Scientist: The target is the toxin component of a Fic family toxin-antitoxin system from Streptomyces: MTAQNLLALAGELPGDPACEDLSKLDAVLARPCARYLGREVCGTDWLKAAAMLETAVRLRPLEKHNDLFAWVIARVFLDMNGHWLDAPPEAALDLVSDSRHGRVTVPQIAARLRKWAAG

The starting nanobody, numbered sequentially along its chain, is: EVQLQESGGGLVQAGGSLRLSCAASGRTDSILIMGWFRQAPGKEREFVAEITLIFGSTYYADSVKGRFTISRDNAKNTVYLQMNSLKPEDTAVYYCAAHLVDGYGYSYWGQGTQVTVSS

Predicted structure:
């Protein structure tokens, strides 16, 4: 997942919302690569997707539609890394809302995403 | 808003091939992902394959890997499912589905096309 990928996804959202602060996109891309004491913090694709989802929904890099953006980032990242999600749309919306309001942690987001993995 | 029309189903002997097509109309520029699902009599609908239209990334269920190939046309409003080395277990109604960029999941479904593989 690259900055060009994120901008391309944002351009597909309704109204082609502007990214007012490109450094917020850099923050989203940095979360899955985070290391602590030489160890990778997000050791699975699920944790990486969850970290990007949480960061996007919290930092709100676009003028609008950041909740959709956060979901689309995670969904496409997992698809690019060989995972398919069978997520009911209402459950996906609930996960994004819980993430925005700080009701779930990154590991909890990852667990929900993994529960929807088919196959 | 989006209409999906499957075609190409039919009766084929085991070991044979079929190519399914799904033509999308309406708000086709809003489609993020197109996929194929199938449902055998008495079973739940199952995921077969999907393609991210903007990036061309593909994902397959384990049961069809190496035998089925999903692809798209240049206009990104038609997807294909090439099904090779067909088995009686592949007998099902095959559905095309679309996940739009302004939604959280597969929200649009075709009518289905019957595939029957005789032994």
């Amino acid at each position: 997942m690259t900055a060009q990928n994120l901008l391309a996804l944002a351009g597909e959202l309704p109204g082609d919302p502007a990214c007012e602060d490109l450094s917020k996109l850099d923050a989203v891309l940095a979360r899955p690569c985070a290391r602590y004491l030489g160890r990778e913090v997000c050791g699975t694709d699920w944790l990486k997707a969850a970290a990007m989802l949480e960061t996007a929904v919290r930092l709100r890099p676009l003028e609008k539609h950041n909740d959709l953006f956060a979901w689309v980032i995670a969904r496409v990242f997992l698809d690019m890394n060989g995972h398919w999600l069978d997520a009911p749309p209402e459950a996906a919306l609930d996960l994004v809302s819980d993430s925005r309001h700080g009701r779930v942690t990154v590991p909890q987001i990852a667990a929900r995403l993994r529960k929807w993995a088919a196959g | 808003e989006v209409q999906l029309q499957e075609s190409g189903g039919g009766l084929v002997q085991a070991g044979g091939s079929l190519r399914l097509s799904c033509a999308a109309s309406g708000r086709t520029d809003s489609i993020l992902i197109m996929g194929w699902f199938r449902q055998a009599p008495g079973k739940e609908r199952e995921f077969v394959a999907e393609i991210t239209l903007i990036f061309g990334s593909t994902y397959y269920a384990d049961s069809v890997k190496g035998r089925f190939t999903i692809s798209r046309d240049n206009a990104k409003n038609t997807v294909y499912l090439q099904m090779n080395s067909l088995k009686p277990e592949d007998t099902a109604v095959y559905y095309c589905a679309a996940h739009l960029v302004d939604g959280y999941g597969y929200s649009y479904w075709g009518q289905g096309t019957q595939v029957t593989v005789s032994s």

Colleague: Every structure and outcome here is a computed prediction, with no experiment to confirm it.

Scientist: The first step changes the binder's phenylalanine 55 to tyrosine, in CDR2. What happens?

Colleague: It is predicted to be deleterious. Phe55 rests against the target's Asn5, Ala8, Leu9 and Val76. The added hydroxyl may be awkward on that mostly nonpolar patch, but the variant has no reliable pose to confirm this. The starting design remains the template.

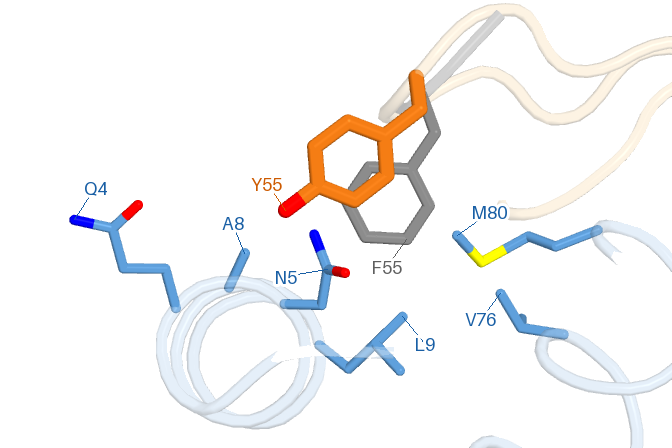
Phenylalanine 55 to tyrosine, overlaid on the earlier pose near Asn5, Ala8, Leu9 and Val76, with the old side chain gray, the new one orange and target residues blue. The close-ups each come from a single predicted structure, whose polar contacts are dashed; the description keeps to bonds found in a majority of the models.

Scientist: What about aspartate 29 to lysine, isoleucine 54 to tyrosine and aspartate 102 to isoleucine, one in each CDR?

Colleague: That combination is predicted to be deleterious. In the template, Asp29 grazes the target's Glu12, Ile54 meets Ala8 and Glu12, and Asp102 lies on Pro14. Lysine might seem to suit a nearby glutamate, but the variant's placement is uncertain and no substitution can be singled out.

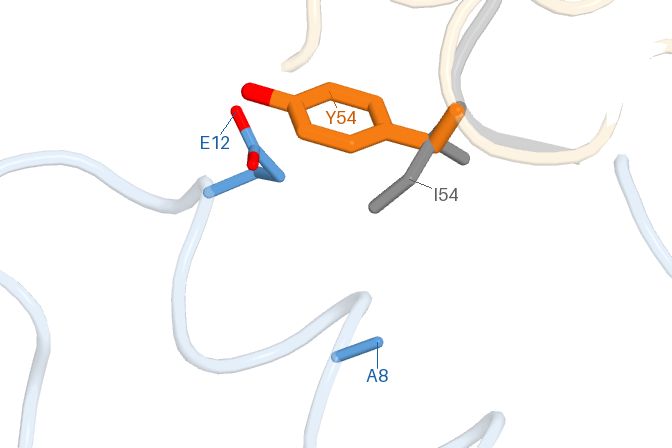
Isoleucine 54 to tyrosine, overlaid on the earlier pose beside the target's Ala8 and Glu12.

Scientist: And phenylalanine 55 to tyrosine with tyrosine 59 to valine and, in CDR3, tyrosine 104 to phenylalanine?

Colleague: This step is predicted to be strongly beneficial and becomes the template. Phe104 keeps the tyrosine's packing on the target's Leu68, Trp71, Pro89, Ala92 and Leu93, plus a backbone hydrogen bond to Trp71, and adds Asp67 and Val96. Shedding a hydroxyl plausibly suits this hydrophobic pocket. Val59 retains Gly82, His83 and Trp84 and reaches Asp79, while Tyr55 hydrogen bonds to the backbone of Asn5. Since Tyr55 alone fares worse, its partners seem necessary, though their shares are unknown.

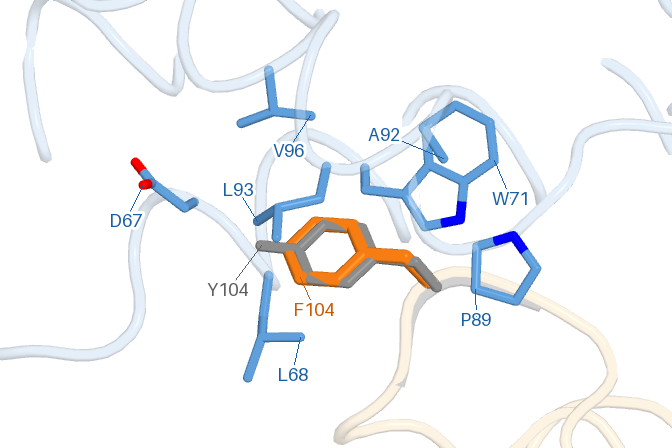
Tyrosine 104 to phenylalanine among the target's Asp67, Leu68, Trp71, Pro89, Ala92, Leu93 and Val96.

Scientist: What does phenylalanine 104 to arginine do?

Colleague: The substitution is predicted to be strongly deleterious. No dependable pose emerges. The ring's neighbors on the target are mostly hydrophobic, and burying a charge among them is probably costly, even with Asp67 nearby.

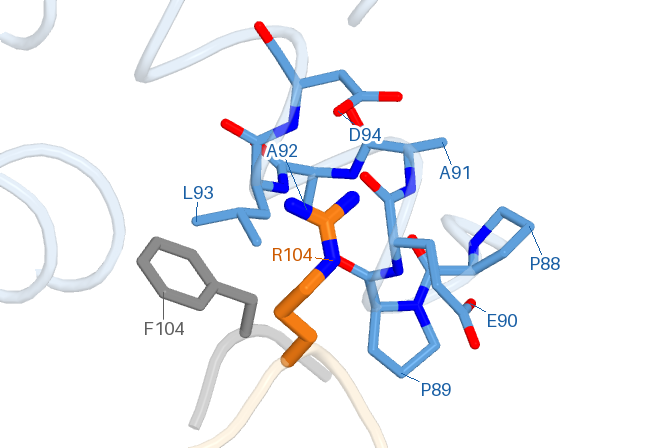
Phenylalanine 104 to arginine, overlaid on the earlier pose near the target's Pro89, Ala92 and Leu93.

Scientist: Suppose we take tyrosine 55 to asparagine, phenylalanine 104 to lysine and glycine 105 to phenylalanine.

Colleague: Together they are predicted to be strongly deleterious. The complex is too uncertain to read. Both original rings give way to polar side chains, and a bulky one replaces a glycine that only brushes the target's Trp71 and Pro89. Lysine may share arginine's problem, but it isn't isolated here.

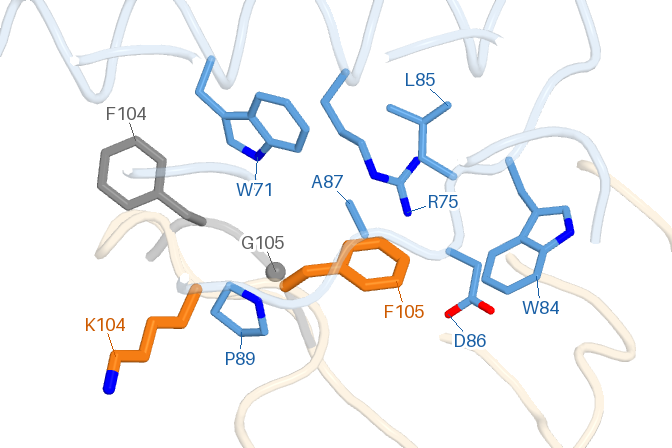
Phenylalanine 104 to lysine and glycine 105 to phenylalanine, overlaid on the earlier pose near the target's Trp71, Arg75 and Pro89.

Scientist: How about phenylalanine 104 to threonine?

Colleague: This is also predicted to be strongly deleterious. Thr104 keeps the backbone hydrogen bond and touches the target's Trp71, Ala92 and Leu93, but loses Asp67, Leu68, Pro89 and Val96. The binder's Tyr55 also slips off Leu9. Avoiding charge is apparently not enough: the pocket seems to need filling.

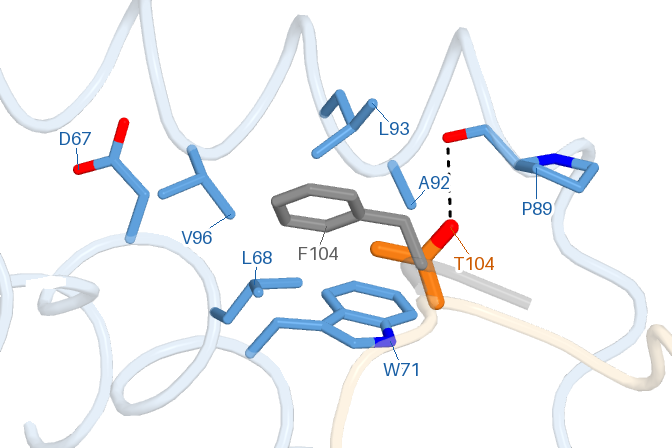
Phenylalanine 104 to threonine with the target's Leu68, Trp71, Pro89, Ala92, Leu93 and Val96.

Scientist: Next comes serine 57 to tyrosine, in CDR2.

Colleague: That one is predicted to be beneficial, and the template now carries it. Ser57 hydrogen bonds to the target's Asp79 and touches Met80. Tyrosine gives up the bond but lies across Val76, Asp79 and Met80, suggesting that covering this helix matters more than the polar contact.

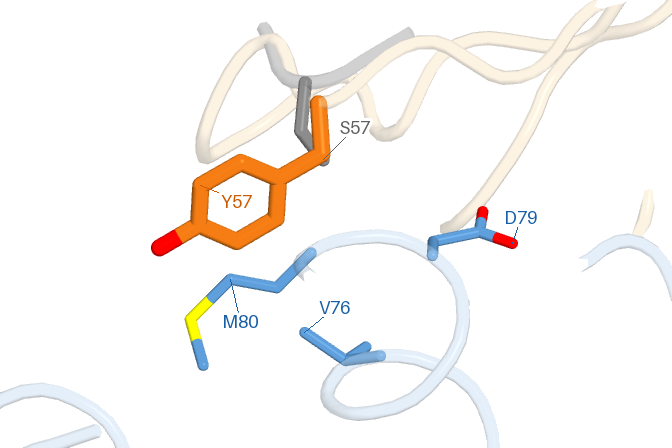
Serine 57 to tyrosine beside the target's Val76, Asp79 and Met80.

Scientist: What follows from tyrosine 55 to leucine, glycine 103 to proline and phenylalanine 104 to leucine?

Colleague: The set is predicted to be deleterious. Leu55 touches only the target's Asn5, without the hydrogen bond. Pro103 picks up Pro89, but Leu104 loses it, along with Asp67, Val96 and the backbone bond to Trp71. The binder shifts, breaking the salt bridge from its Glu50 to the target's Arg75. Leucines may be too small to replace these rings, though the rigid proline could also contribute.

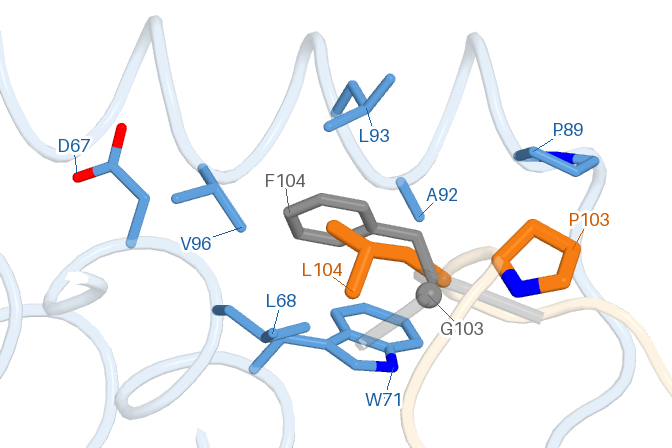
Phenylalanine 104 to leucine and glycine 103 to proline near the target's Leu68, Trp71, Pro89 and Leu93.

Scientist: And tyrosine 55 to phenylalanine, valine 59 to tyrosine and glycine 103 to glutamate?

Colleague: A strongly deleterious effect is predicted, with no trustworthy pose. The first two restore starting residues, removing the hydroxyl at 55 and returning bulk at 59. The third puts a charge where glycine skims the target's Leu68 and Trp71. Any of them could be responsible.

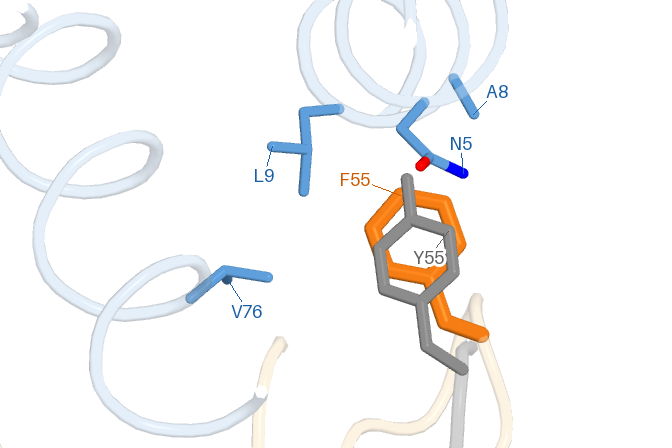
Tyrosine 55 to phenylalanine near the target's Asn5, Ala8, Leu9 and Val76.

Scientist: What about valine 59 to threonine alone?

Colleague: It is predicted to be strongly deleterious. Thr59 still meets the target's Gly82, His83 and Trp84 but loses Asp79, and the binder's Tyr57 comes away from Val76 and Asp79. A new salt bridge from the binder's Arg45 to Asp86 doesn't compensate. Threonine has valine's shape with a hydroxyl replacing a methyl, so polarity this close to the backbone may unsettle the local packing.

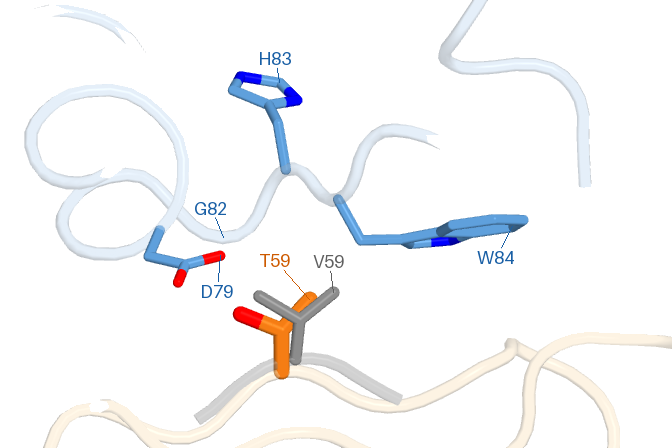
Valine 59 to threonine beside the target's Asp79, Gly82, His83 and Trp84.

Scientist: Then leucine 32 to methionine and isoleucine 33 to tyrosine in CDR1, with aspartate 102 to leucine?

Colleague: These are predicted to be strongly deleterious. In the template, Leu32 sits on the target's Val72 and Val76, Ile33 on Arg75, and Asp102 on Pro14. Tyrosine might crowd Arg75, but without a credible pose the cause stays open.

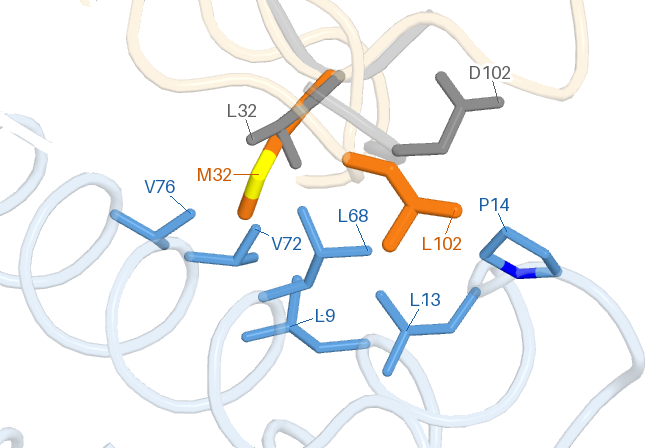
Aspartate 102 to leucine and leucine 32 to methionine, overlaid on the earlier pose near the target's Pro14, Val72 and Val76.

Scientist: How do threonine 52 to isoleucine, glycine 56 to asparagine and histidine 99 to tryptophan fare?

Colleague: They are predicted to be beneficial, and all three enter the template. Ile52 in CDR2 keeps the target's Asp79 and adds Val76, while Trp99 in CDR3 extends from Arg75 to Trp71. Position 56 makes no lasting contact either way. Nearby, the binder's Glu50 gains a hydrogen bond to Trp84 and Tyr55 trades Leu9 for Met80, though Leu32 leaves Val76 and Ile33 leaves Arg75. Added nonpolar surface against the helix is a plausible explanation, but the credit can't be divided.

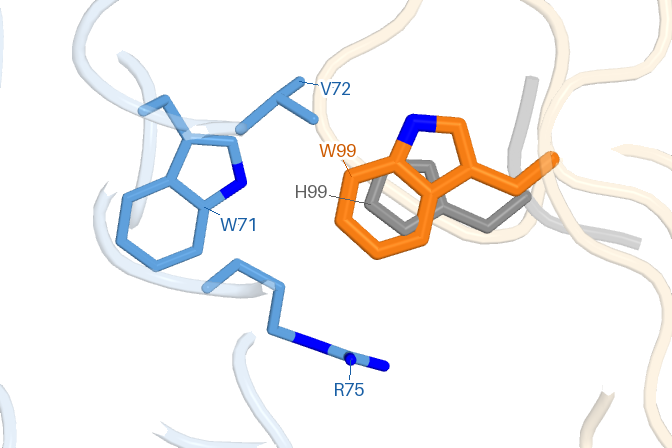
Histidine 99 to tryptophan beside the target's Trp71, Val72 and Arg75.

Scientist: Consider tyrosine 55 to phenylalanine, tyrosine 57 to leucine and, in CDR3, valine 101 to phenylalanine.

Colleague: The step is predicted to be deleterious. Phe55 gains the target's Ala8 and Leu9, Leu57 adds Asp79 to Met80, and Phe101 adds Leu13 to Glu12 and Pro14. Against that, the hydrogen bond to Asn5 disappears and the binder's Val59 leaves Trp84. Those losses may outweigh the wider packing, but the contacts don't settle it.

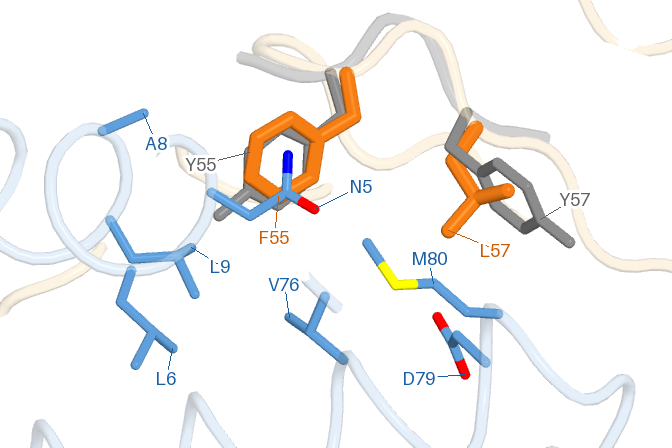
Tyrosine 55 to phenylalanine and tyrosine 57 to leucine near the target's Asn5, Leu9, Val76, Asp79 and Met80.

Scientist: What of glutamate 50 to tyrosine, tyrosine 55 to isoleucine and glycine 103 to alanine?

Colleague: The prediction is strongly deleterious. Tyr50 relieves the like-charge pairing with the target's Asp79 and hydrogen bonds to the backbones of Asp79 and His83, but forfeits the Arg75 salt bridge and the hydrogen bond to Trp84. Ile55 keeps only packing on Asn5, and Ala103 just brushes Pro89. The pose moves, taking the binder's framework Phe47 off Trp84. The salt bridge may help position the binder, although this step doesn't isolate it.

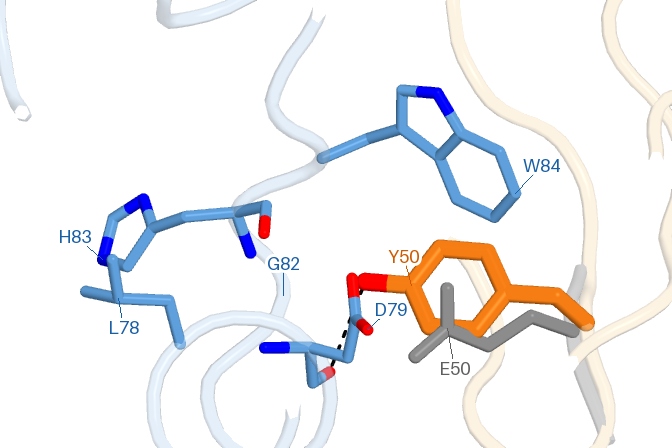
Glutamate 50 to tyrosine near the target's Asp79, His83 and Trp84, with the old binder overlaid on the new pose.

Scientist: And aspartate 29 to serine?

Colleague: That is predicted to be neutral, so the template is unchanged. Asp29 has no consistent contact, and serine only grazes the target's Glu12. The binder's Leu32 picks up Leu9 to little effect. Position 29 appears peripheral.

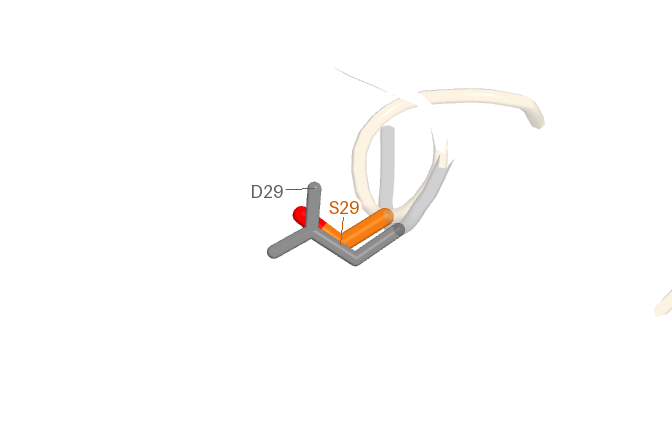
Aspartate 29 to serine, with no target residue close enough to be drawn.

Scientist: What about tyrosine 55 to phenylalanine, tyrosine 57 to serine and tryptophan 99 to histidine?

Colleague: Restoring those starting residues is predicted to be deleterious. Phe55 again trades the Asn5 hydrogen bond for packing on the target's Ala8 and Leu9. Ser57 hardly reaches Asp79 and Met80, His99 only skims Trp71 and Arg75, and the binder's Glu50 and Val59 both lose Trp84. This fits the larger rings being useful, without showing which matters most.

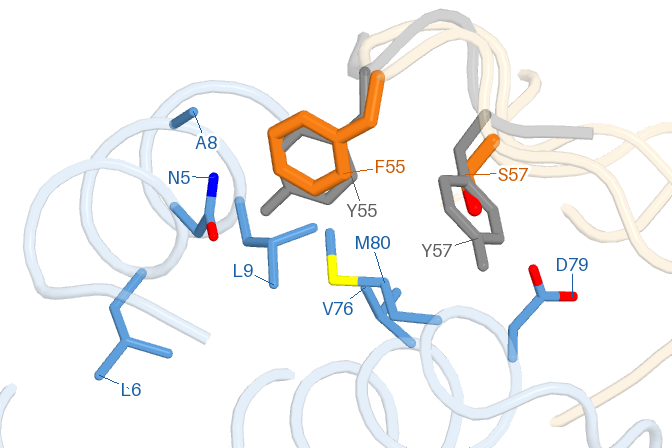
Tyrosine 55 to phenylalanine and tyrosine 57 to serine near the target's Asn5, Ala8, Leu9, Asp79 and Met80.

Scientist: And aspartate 29 to glutamate, glutamate 50 to aspartate and tyrosine 55 to alanine?

Colleague: This trio is predicted to be strongly deleterious. Its pose is unresolved. The shorter Asp50 may fall short of the target's Arg75, and alanine cannot cover Asn5, Val76 and Met80 as tyrosine does. Both seem likelier causes than the peripheral position 29.

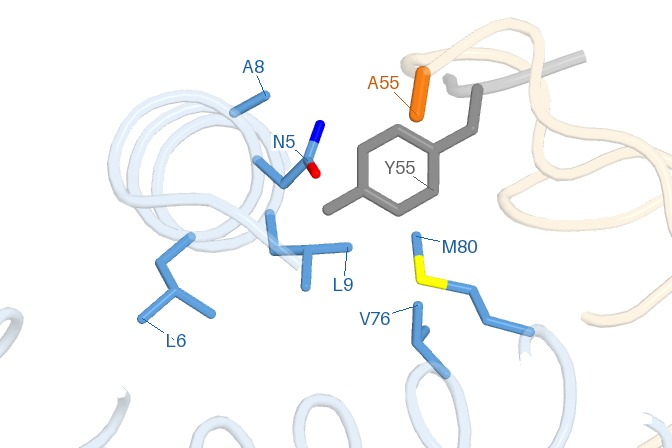
Tyrosine 55 to alanine, overlaid on the earlier pose near the target's Asn5, Val76 and Met80.

Scientist: Which design is best overall?

Colleague: The template carrying Ile52, Tyr55, Asn56, Tyr57, Val59, Trp99 and Phe104. It is predicted to be far better than the start, with a confidently modelled interface.

Its sequence is: EVQLQESGGGLVQAGGSLRLSCAASGRTDSILIMGWFRQAPGKEREFVAEIILIYNYTVYADSVKGRFTISRDNAKNTVYLQMNSLKPEDTAVYYCAAWLVDGFGYSYWGQGTQVTVSS

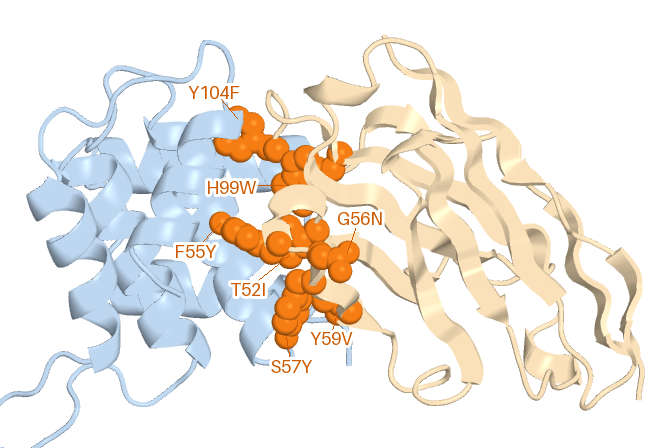
The final complex, with the target pale blue, the binder pale orange and side chains that differ from the start as orange spheres.

Scientist: So what does this target want from a binder?

Colleague: The predictions favor a large nonpolar ring at binder position 104, filling the pocket around the target's Leu68, Trp71, Pro89, Ala92, Leu93 and Val96. They also favor tyrosine at 57 over Met80 and valine at 59 beside Asp79 and Trp84. The evidence for Ile52 on Val76, Trp99 on Trp71 and Arg75, and Glu50 pairing with Arg75 comes only from combined substitutions. Tyr55, bonding to the Asn5 backbone, is favored only in company with other changes. The binder's framework Phe37 and Phe47 complete the packing on Trp84.

The predictions argue against arginine or a small polar residue at 104, threonine at 59 and, less certainly, shrinking 55 or disturbing the salt bridge at 50.